# Nanobody mutations at an interface with biopolymer transporter Tol

The target was the bacterial biopolymer transporter Tol.

Target sequence, possibly a single domain: MQTPKSKVFWLAGVEVATGKGIRYPIQRQHWSVHFNLSPDGKRFAGDGGGPRSVAAPGNGQWIYLFTPRGRELQVEKLVDLRNHDYRLEPNVTFTPDGKWVVFRSNMHGGSHVYAVEVAPAP

Starting nanobody, numbered sequentially along the chain: QVQLQESGGGLVQAGGSLRLSCAASERSVRLNVMGWFRQAPGREREFLAQIRLGDGRTYYAESVKDRTTISRDNAKNTVYLEMNNLNADDTGIYFCAAGRIILLDGVSPFKYWGQGTQVTVSS

Predicted complex (target, then binder):
Amino acid sequence: MQTPKSKVFWLAGVEVATGKGIRYPIQRQHWSVHFNLSPDGKRFAGDGGGPRSVAAPGNGQWIYLFTPRGRELQVEKLVDLRNHDYRLEPNVTFTPDGKWVVFRSNMHGGSHVYAVEVAPAP
Amino acid sequence: QVQLQESGGGLVQAGGSLRLSCAASERSVRLNVMGWFRQAPGREREFLAQIRLGDGRTYYAESVKDRTTISRDNAKNTVYLEMNNLNADDTGIYFCAAGRIILLDGVSPFKYWGQGTQVTVSS
């Protein structure tokens, strides 16, 4: 999913019932070390990246929520990770009910686990 | 925008109790945690207690947990702090705080703050 050599990073989805792959362009500032699919398969979370943790310098340091809108992704910034050192990968993950995004961070010293609530899917 | 308004401060006799309220209003943001801090003259702001608004789970500073209770009334968008057996060291400005992000094993990162309410403990 992530590629250090591309200026545009594609997020591929698979529609389980049909097995189709779906690709969405992801702008460079939204490239992420990890992505995680919501339990209902309709949205993605990404954990951004620091200057040395993804192939594209200038990456944003945020927990992102991506919502497909046609052939594009609507992007919401959930958590500011400006003080996070990406040598610790946040490993963004939805809870099983899809209501929260969980991640780890050293942004307050040490390694801690955080949760942020997400709005229901439209 | 979130606005937090503390009330219930004032003069309290040593050995007495305080009960503070914090009402959250004008909300364009879903709040998930609220808490209380205090600042004594010449000291840094000190965490006292927090409560998760969704499930009511509480977390207290060790130094005050034996005499402190945080509670919520979600229908009124209000949290309360009750502290018993007060002494002069409890004098200070008490701040309500709120946030969207929950730290699962510690003090959550609070983004929104009230103006504070003065509590003065007399001997």
């Amino acid at each position: 999913m992530q590629t250090p050599k591309s200026k545009v990073f594609w997020l591929a989805g698979v529609e389980v019932a049909t097995g189709k792959g779906i690709r969405y362009p992801i702008q460079r500032q939204h490239w992420s070390v990890h992505f995680n699919l919501s339990p209902d398969g309709k949205r993605f979370a990404g954990d951004g990246g620091g200057p040395r943790s993804v192939a594209a310098p200038g990456n944003g340091q945020w927990i992102y929520l991506f919502t497909p809108r046609g052939r594009e992704l609507q992007v919401e910034k959930l958590v500011d990770l400006r003080n996070h050192d990406y040598r610790l990968e946040p490993n963004v993950t939805f809870t099983p009910d899809g209501k929260w995004v969980v991640f780890r961070s050293n942004m307050h010293g040490g390694s801690h686990v955080y949760a942020v609530e997400v709005a229901p899917a439209p | 925008q979130v606005q937090l308004q503390e009330s219930g401060g004032g003069l309290v006799q040593a050995g007495g109790s305080l009960r503070l309220s914090c009402a959250a209003s004008e909300r364009s943001v879903r709040l998930n945690v609220m808490g209380w801090f205090r600042q004594a003259p010449g000291r840094e702001r000190e965490f006292l207690a927090q409560i998760r608004l969704g499930d009511g789970r509480t977390y207290y500073a060790e130094s005050v947990k034996d005499r402190t209770t945080i509670s919520r009334d979600n229908a009124k968008n209000t949290v309360y702090l009750e502290m018993n057996n007060l002494n002069a060291d409890d004098t200070g400005i008490y701040f309500c705080a709120a946030g969207r992000i929950i730290l699962l094993d510690g003090v959550s990162p609070f983004k929104y703050w009230g103006q504070g309410t003065q509590v003065t403990v007399s001997s």

All structures and binding effects described here were computed, not measured in a laboratory.

## 1. N to Y at position 32

Mutating N to Y at position 32, in the nanobody's CDR1, was predicted to impair binding. N32 had rested against target W100, whereas the tyrosine candidate could not be placed reliably on the target. The larger ring may have lacked room beside the tryptophan. The starting design remained the parent sequence.

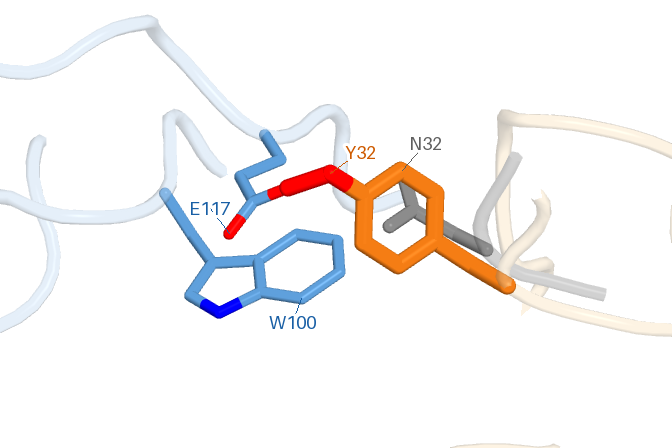
N to Y at position 32 beside target W100 and E117, with the old side chain gray, the new one orange and target residues blue. Here and below, any dashes link polar atoms that lie close in one sampled model; the text follows the consensus of the predictions, so the two can differ.

## 2. I to A at position 102

The candidate carrying I to A at position 102, in CDR3, was predicted to bind far more weakly and was discarded. I102 had packed against target W100 and formed a backbone hydrogen bond with target A115. No dependable complex emerged with alanine, whose single methyl group probably could not replace the hydrophobic contact with the tryptophan.

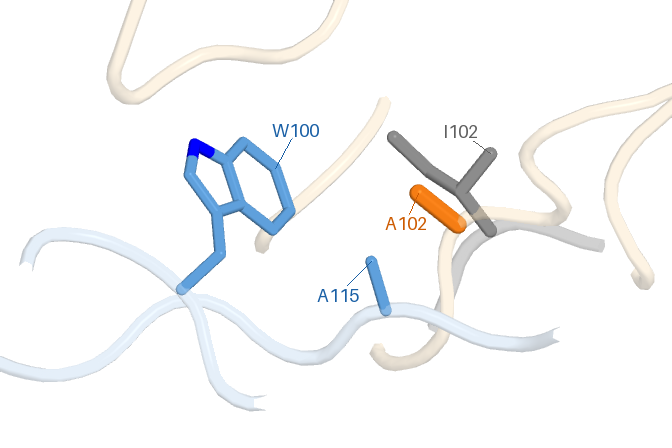
I to A at position 102, with target W100 and A115.

## 3. L to P at position 103

Weaker binding was predicted for L to P at position 103, and the parent sequence was kept. This CDR3 leucine had lain against target H112 and Y114, but the candidate's binding geometry was uncertain. Because both neighbouring binder residues made backbone hydrogen bonds to a target strand, proline may have distorted a segment that needed to stay extended.

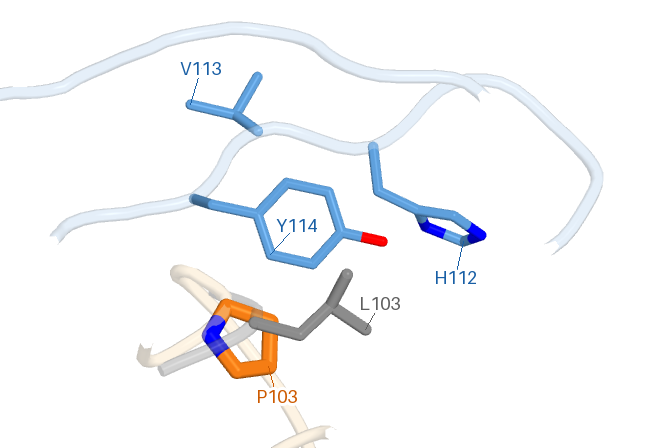
L to P at position 103, with target H112, V113 and Y114.

## 4. R to L at position 100

The CDR3 mutation R to L at position 100 was predicted to impair binding and was not retained. R100 had hydrogen-bonded to the backbone of target L78. A leucine side chain cannot donate such a bond, which offered a plausible explanation, although there was no reliable model of the complex to check it against.

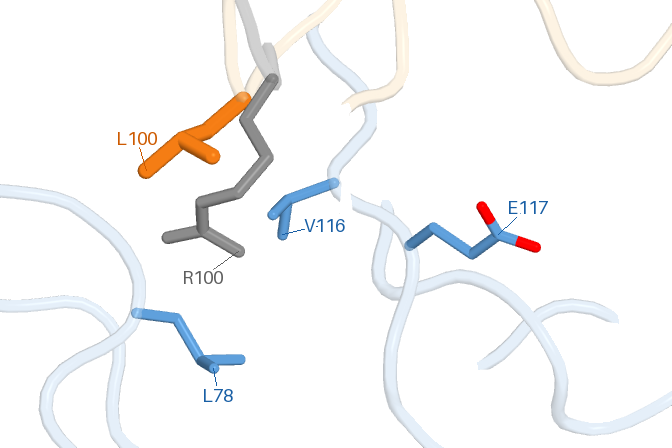
R to L at position 100, with target L78, V116 and E117.

## 5. P to L at position 109

With P to L at position 109, in CDR3, the nanobody was predicted to bind more weakly. P109 had sat against target H108 and Y114, while the leucine candidate found no convincing placement. The longer side chain may have fitted poorly against these two rings. The parent sequence stayed unchanged.

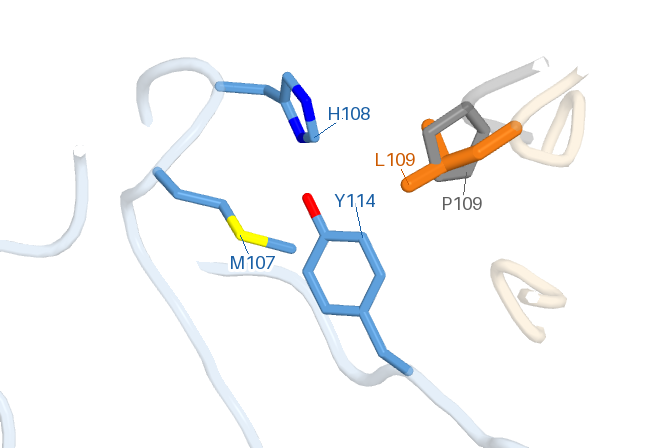
P to L at position 109, with target M107, H108 and Y114.

## 6. N to S at position 32

Mutating N to S at position 32 was predicted to improve binding, and this candidate became the parent sequence. Serine preserved the contact with target W100, although binder R30 lost its salt bridge to target E117. The contacts alone did not explain the gain, but together with the tyrosine result it suggested that a small residue suited the space beside the tryptophan.

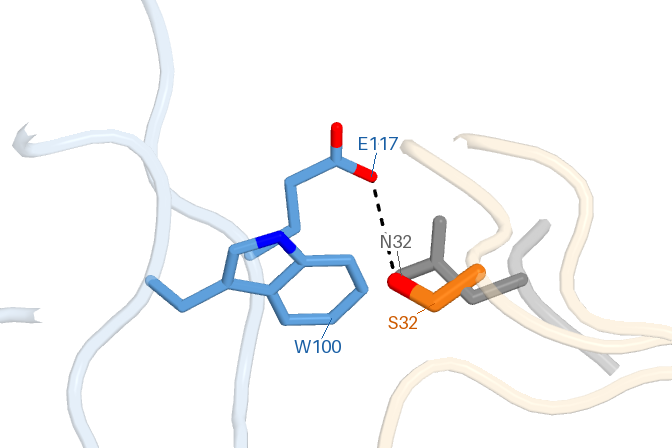
N to S at position 32, with target W100 and E117.

## 7. R to I at position 30

Predicted binding was about the same after R to I at position 30, in CDR1, so arginine was kept. Both residues packed against target E117 and A119, while elsewhere the candidate lost the hydrogen bond from binder R100 to target L78. A positive charge at position 30 therefore seemed dispensable in this background.

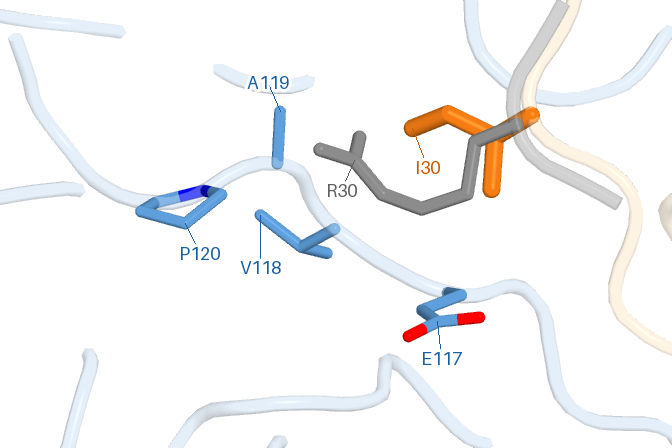
R to I at position 30, with target E117, V118, A119 and P120.

## 8. G to S at position 54

The candidate carrying G to S at position 54, in CDR2, was predicted to bind more tightly and became the parent sequence. Glycine had made no consistent target contact, and serine only grazed target W100 and E117. Binder I102, however, gained packing against target A115. The benefit may thus have been partly indirect, perhaps because serine restricted a loop that glycine had left flexible.

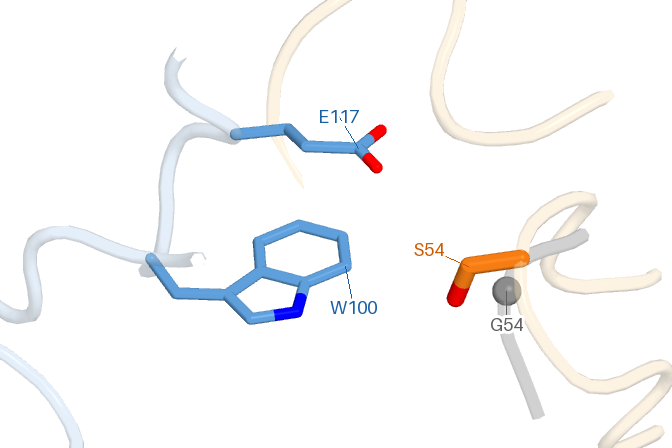
G to S at position 54, with target W100 and E117.

## 9. I to F at position 101

The CDR3 mutation I to F at position 101 was predicted to impair binding and was set aside. Phenylalanine kept the isoleucine's contacts with target V79 and Y114 and also reached target M107, H108 and V116. Meanwhile, binder S32 lost a hydrogen bond to target E117, and binder R100 lost its packing on target V116. Accommodating the ring may have shifted the nanobody at the expense of other interactions.

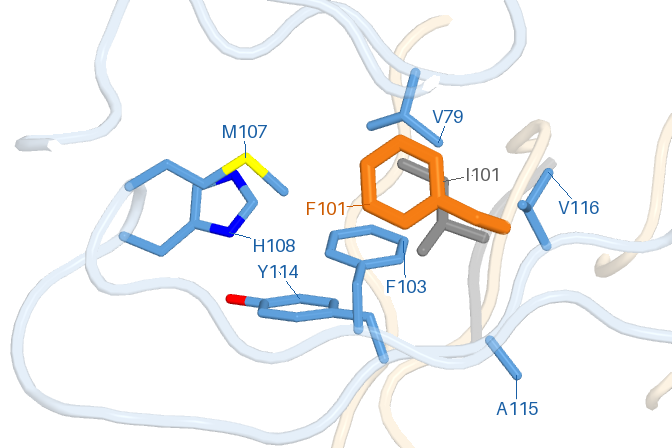
I to F at position 101, with target residues including V79, M107, H108, Y114 and V116.

## 10. I to L at position 101

Changing I to L at position 101 left predicted binding essentially unaltered, and isoleucine stayed. Leucine still met target V79 and Y114 and added target F103, while binder I102 lost its packing against target A115. This hydrophobic patch appeared to accept either aliphatic isomer more readily than the larger aromatic ring.

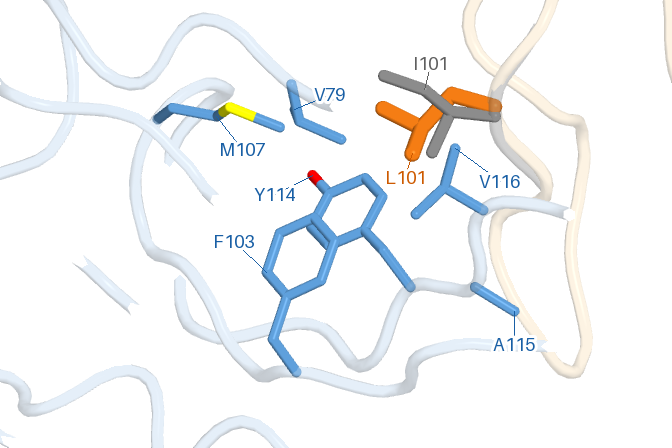
I to L at position 101, with target residues including V79, F103 and Y114.

## 11. L to N at position 103

Tighter binding was predicted for L to N at position 103, which entered the parent sequence. Like leucine, asparagine lay against target H112 and Y114. Nearby, binder L104 regained packing on target A115 and binder D105 regained a hydrogen bond to target H112, two contacts seen in the starting design. Binder R100 gave up a salt bridge to target E76 and its contact with target V116. Replacing the leucine may have let the following residues settle more favorably against the target.

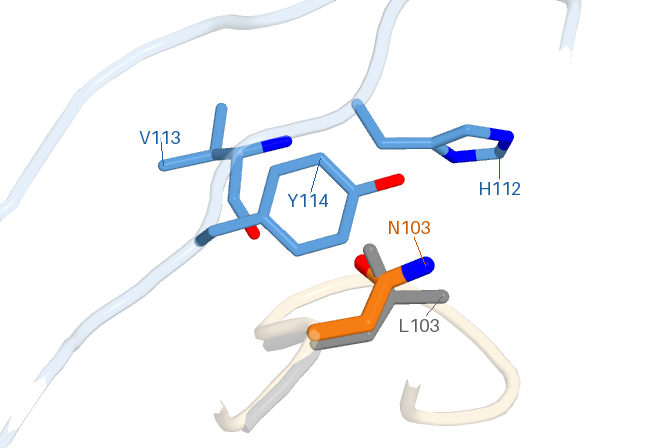
L to N at position 103, with target H112, V113 and Y114.

## 12. S to N at position 108

With S to N at position 108, in CDR3, the nanobody was predicted to bind more weakly, so serine was retained. Neither residue touched the target consistently, and the contacts did not account for the result. An effect on the shape of the loop was possible.

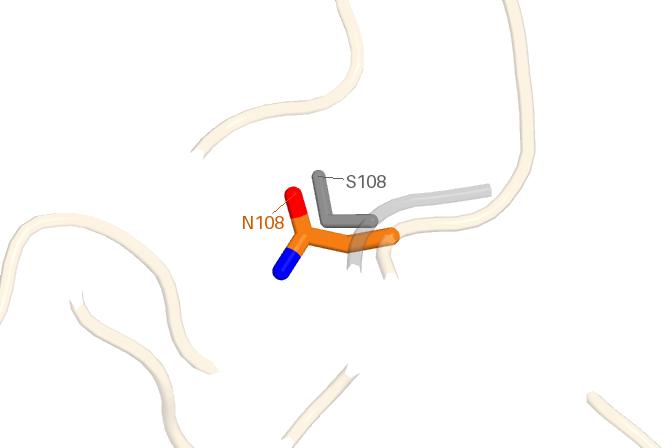
S to N at position 108, with no target residue near enough to be drawn.

## 13. P to V at position 109

Mutating P to V at position 109 made little difference to predicted binding, and proline was kept. Valine maintained the contacts with target H108 and Y114, although binder R100 lost its bond to target L78 and binder L104 its packing on target A115. Given the leucine result, compact size seemed to matter more here than the proline ring itself.

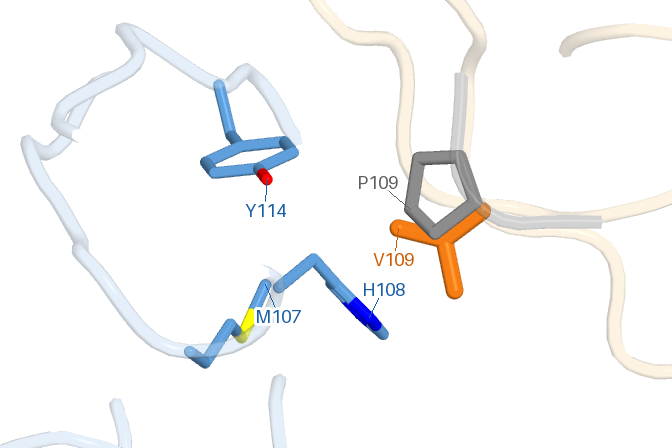
P to V at position 109, with target M107, H108 and Y114.

## 14. N to G at position 103

The candidate carrying N to G at position 103 was predicted to bind about as well as the parent sequence and did not replace it. Whereas asparagine had packed against target H112 and Y114, glycine merely brushed target V113 and Y114. Binder D105 gained a hydrogen bond to the backbone of target V113, and binder R100 lost its bond to target L78. Side-chain packing at position 103 thus appeared optional, suggesting that asparagine had helped mainly by removing leucine.

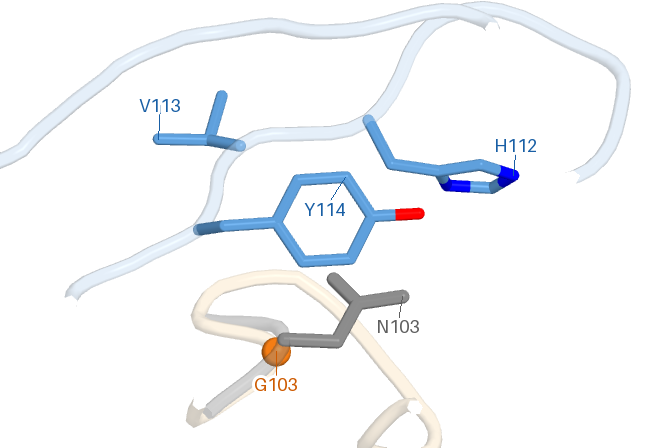
N to G at position 103, with target H112, V113 and Y114.

## 15. L to P at position 104

The CDR3 mutation L to P at position 104 was predicted to impair binding and was dropped. Leucine had contacted target V102, V113, Y114 and A115, and its backbone had hydrogen-bonded to that of V113. Proline retained only a faint contact with V113, and binder N103 and D105 lost their respective packing and hydrogen bond with target H112. Rigid and lacking an amide hydrogen, proline probably disrupted the backbone pairing as well as the hydrophobic fit.

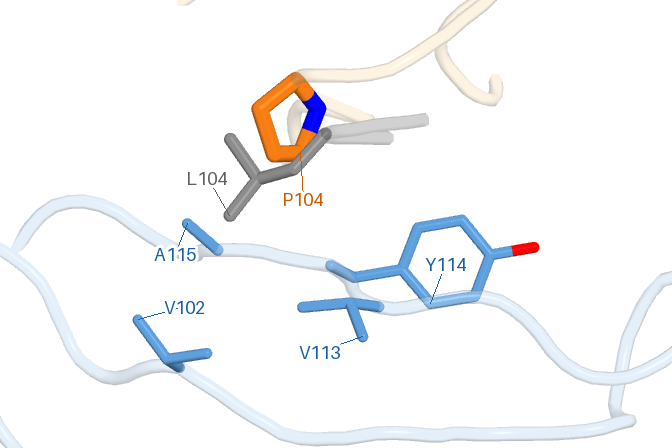
L to P at position 104, with target V102, V113, Y114 and A115.

## 16. S to G at position 32

No clear change in binding was predicted for S to G at position 32, so serine remained. Glycine lost both the packing on target W100 and the hydrogen bond to target E117, while binder S54 came to rest against W100, possibly compensating. Across the residues tried at position 32, small size explained the outcomes better than any particular hydrogen bond.

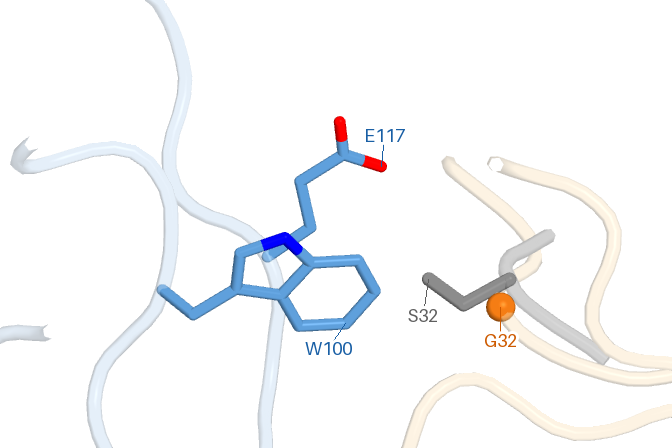
S to G at position 32, with target W100 and E117.

## 17. V to I at position 29

Changing V to I at position 29, in CDR1, was predicted to be roughly neutral for binding, and the mutation was not carried forward. Neither side chain made lasting contact with the target, so the extra methylene group presumably had little to act on.

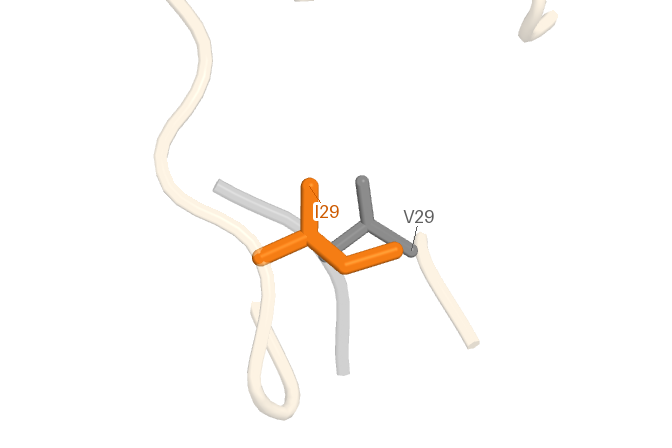
V to I at position 29, with no target residue near enough to be drawn.

## 18. S to G at position 28

After S to G at position 28, also in CDR1, predicted binding stayed about level, and the parent sequence was kept. Neither residue engaged the target steadily, and any added flexibility appeared to be tolerated.

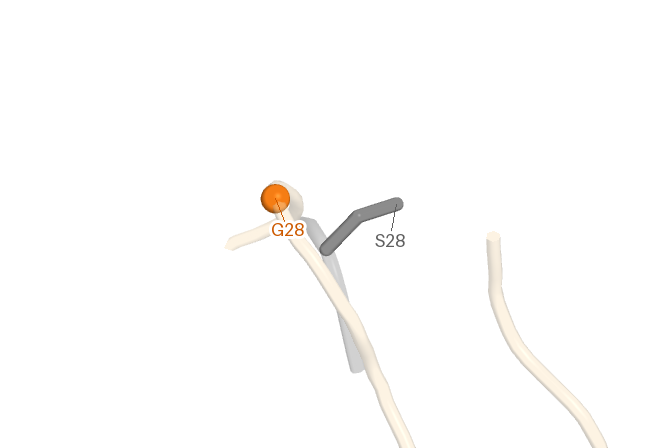
S to G at position 28, with the old binder superimposed on the new pose and no target residue near enough to be drawn.

## The final design and what the predictions favored

The best design overall had this sequence: QVQLQESGGGLVQAGGSLRLSCAASERSVRLSVMGWFRQAPGREREFLAQIRLSDGRTYYAESVKDRTTISRDNAKNTVYLEMNNLNADDTGIYFCAAGRIINLDGVSPFKYWGQGTQVTVSS

It combined N to S at position 32, G to S at position 54 and L to N at position 103. Its interface was modelled with confidence, and it was predicted to bind far more tightly than the starting nanobody.

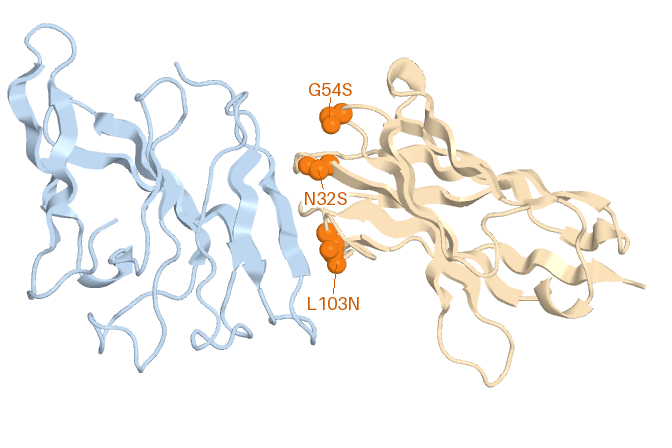
The whole final complex, with the target pale blue, the binder pale orange and the side chains that differ from the start as orange spheres.

The predictions favored a CDR3 lying along the target strand from H112 to E117, with binder positions 102 and 104 bonded through their backbones to target A115 and V113. Aliphatic side chains supplied much of the packing: isoleucine or leucine at 101 against target V79 and Y114, isoleucine at 102 against target W100, and leucine at 104 against target V102 and V113 to A115. Polar contacts flanked this core, from binder R100 to the backbone of target L78 and from binder D105 to target H112.

At the surrounding binder positions, the predictions preferred modest size: serine or glycine at 32, asparagine or glycine at 103, and proline or valine at 109. Serine was favored over glycine at 54 and over asparagine at 108, while positions 28 to 30 tolerated the mutations tried. The changes to avoid, as judged by predicted binding, were proline at 103 or 104, greater bulk at 32, 101 or 109, leucine in place of R100 and, above all, shortening I102 to alanine.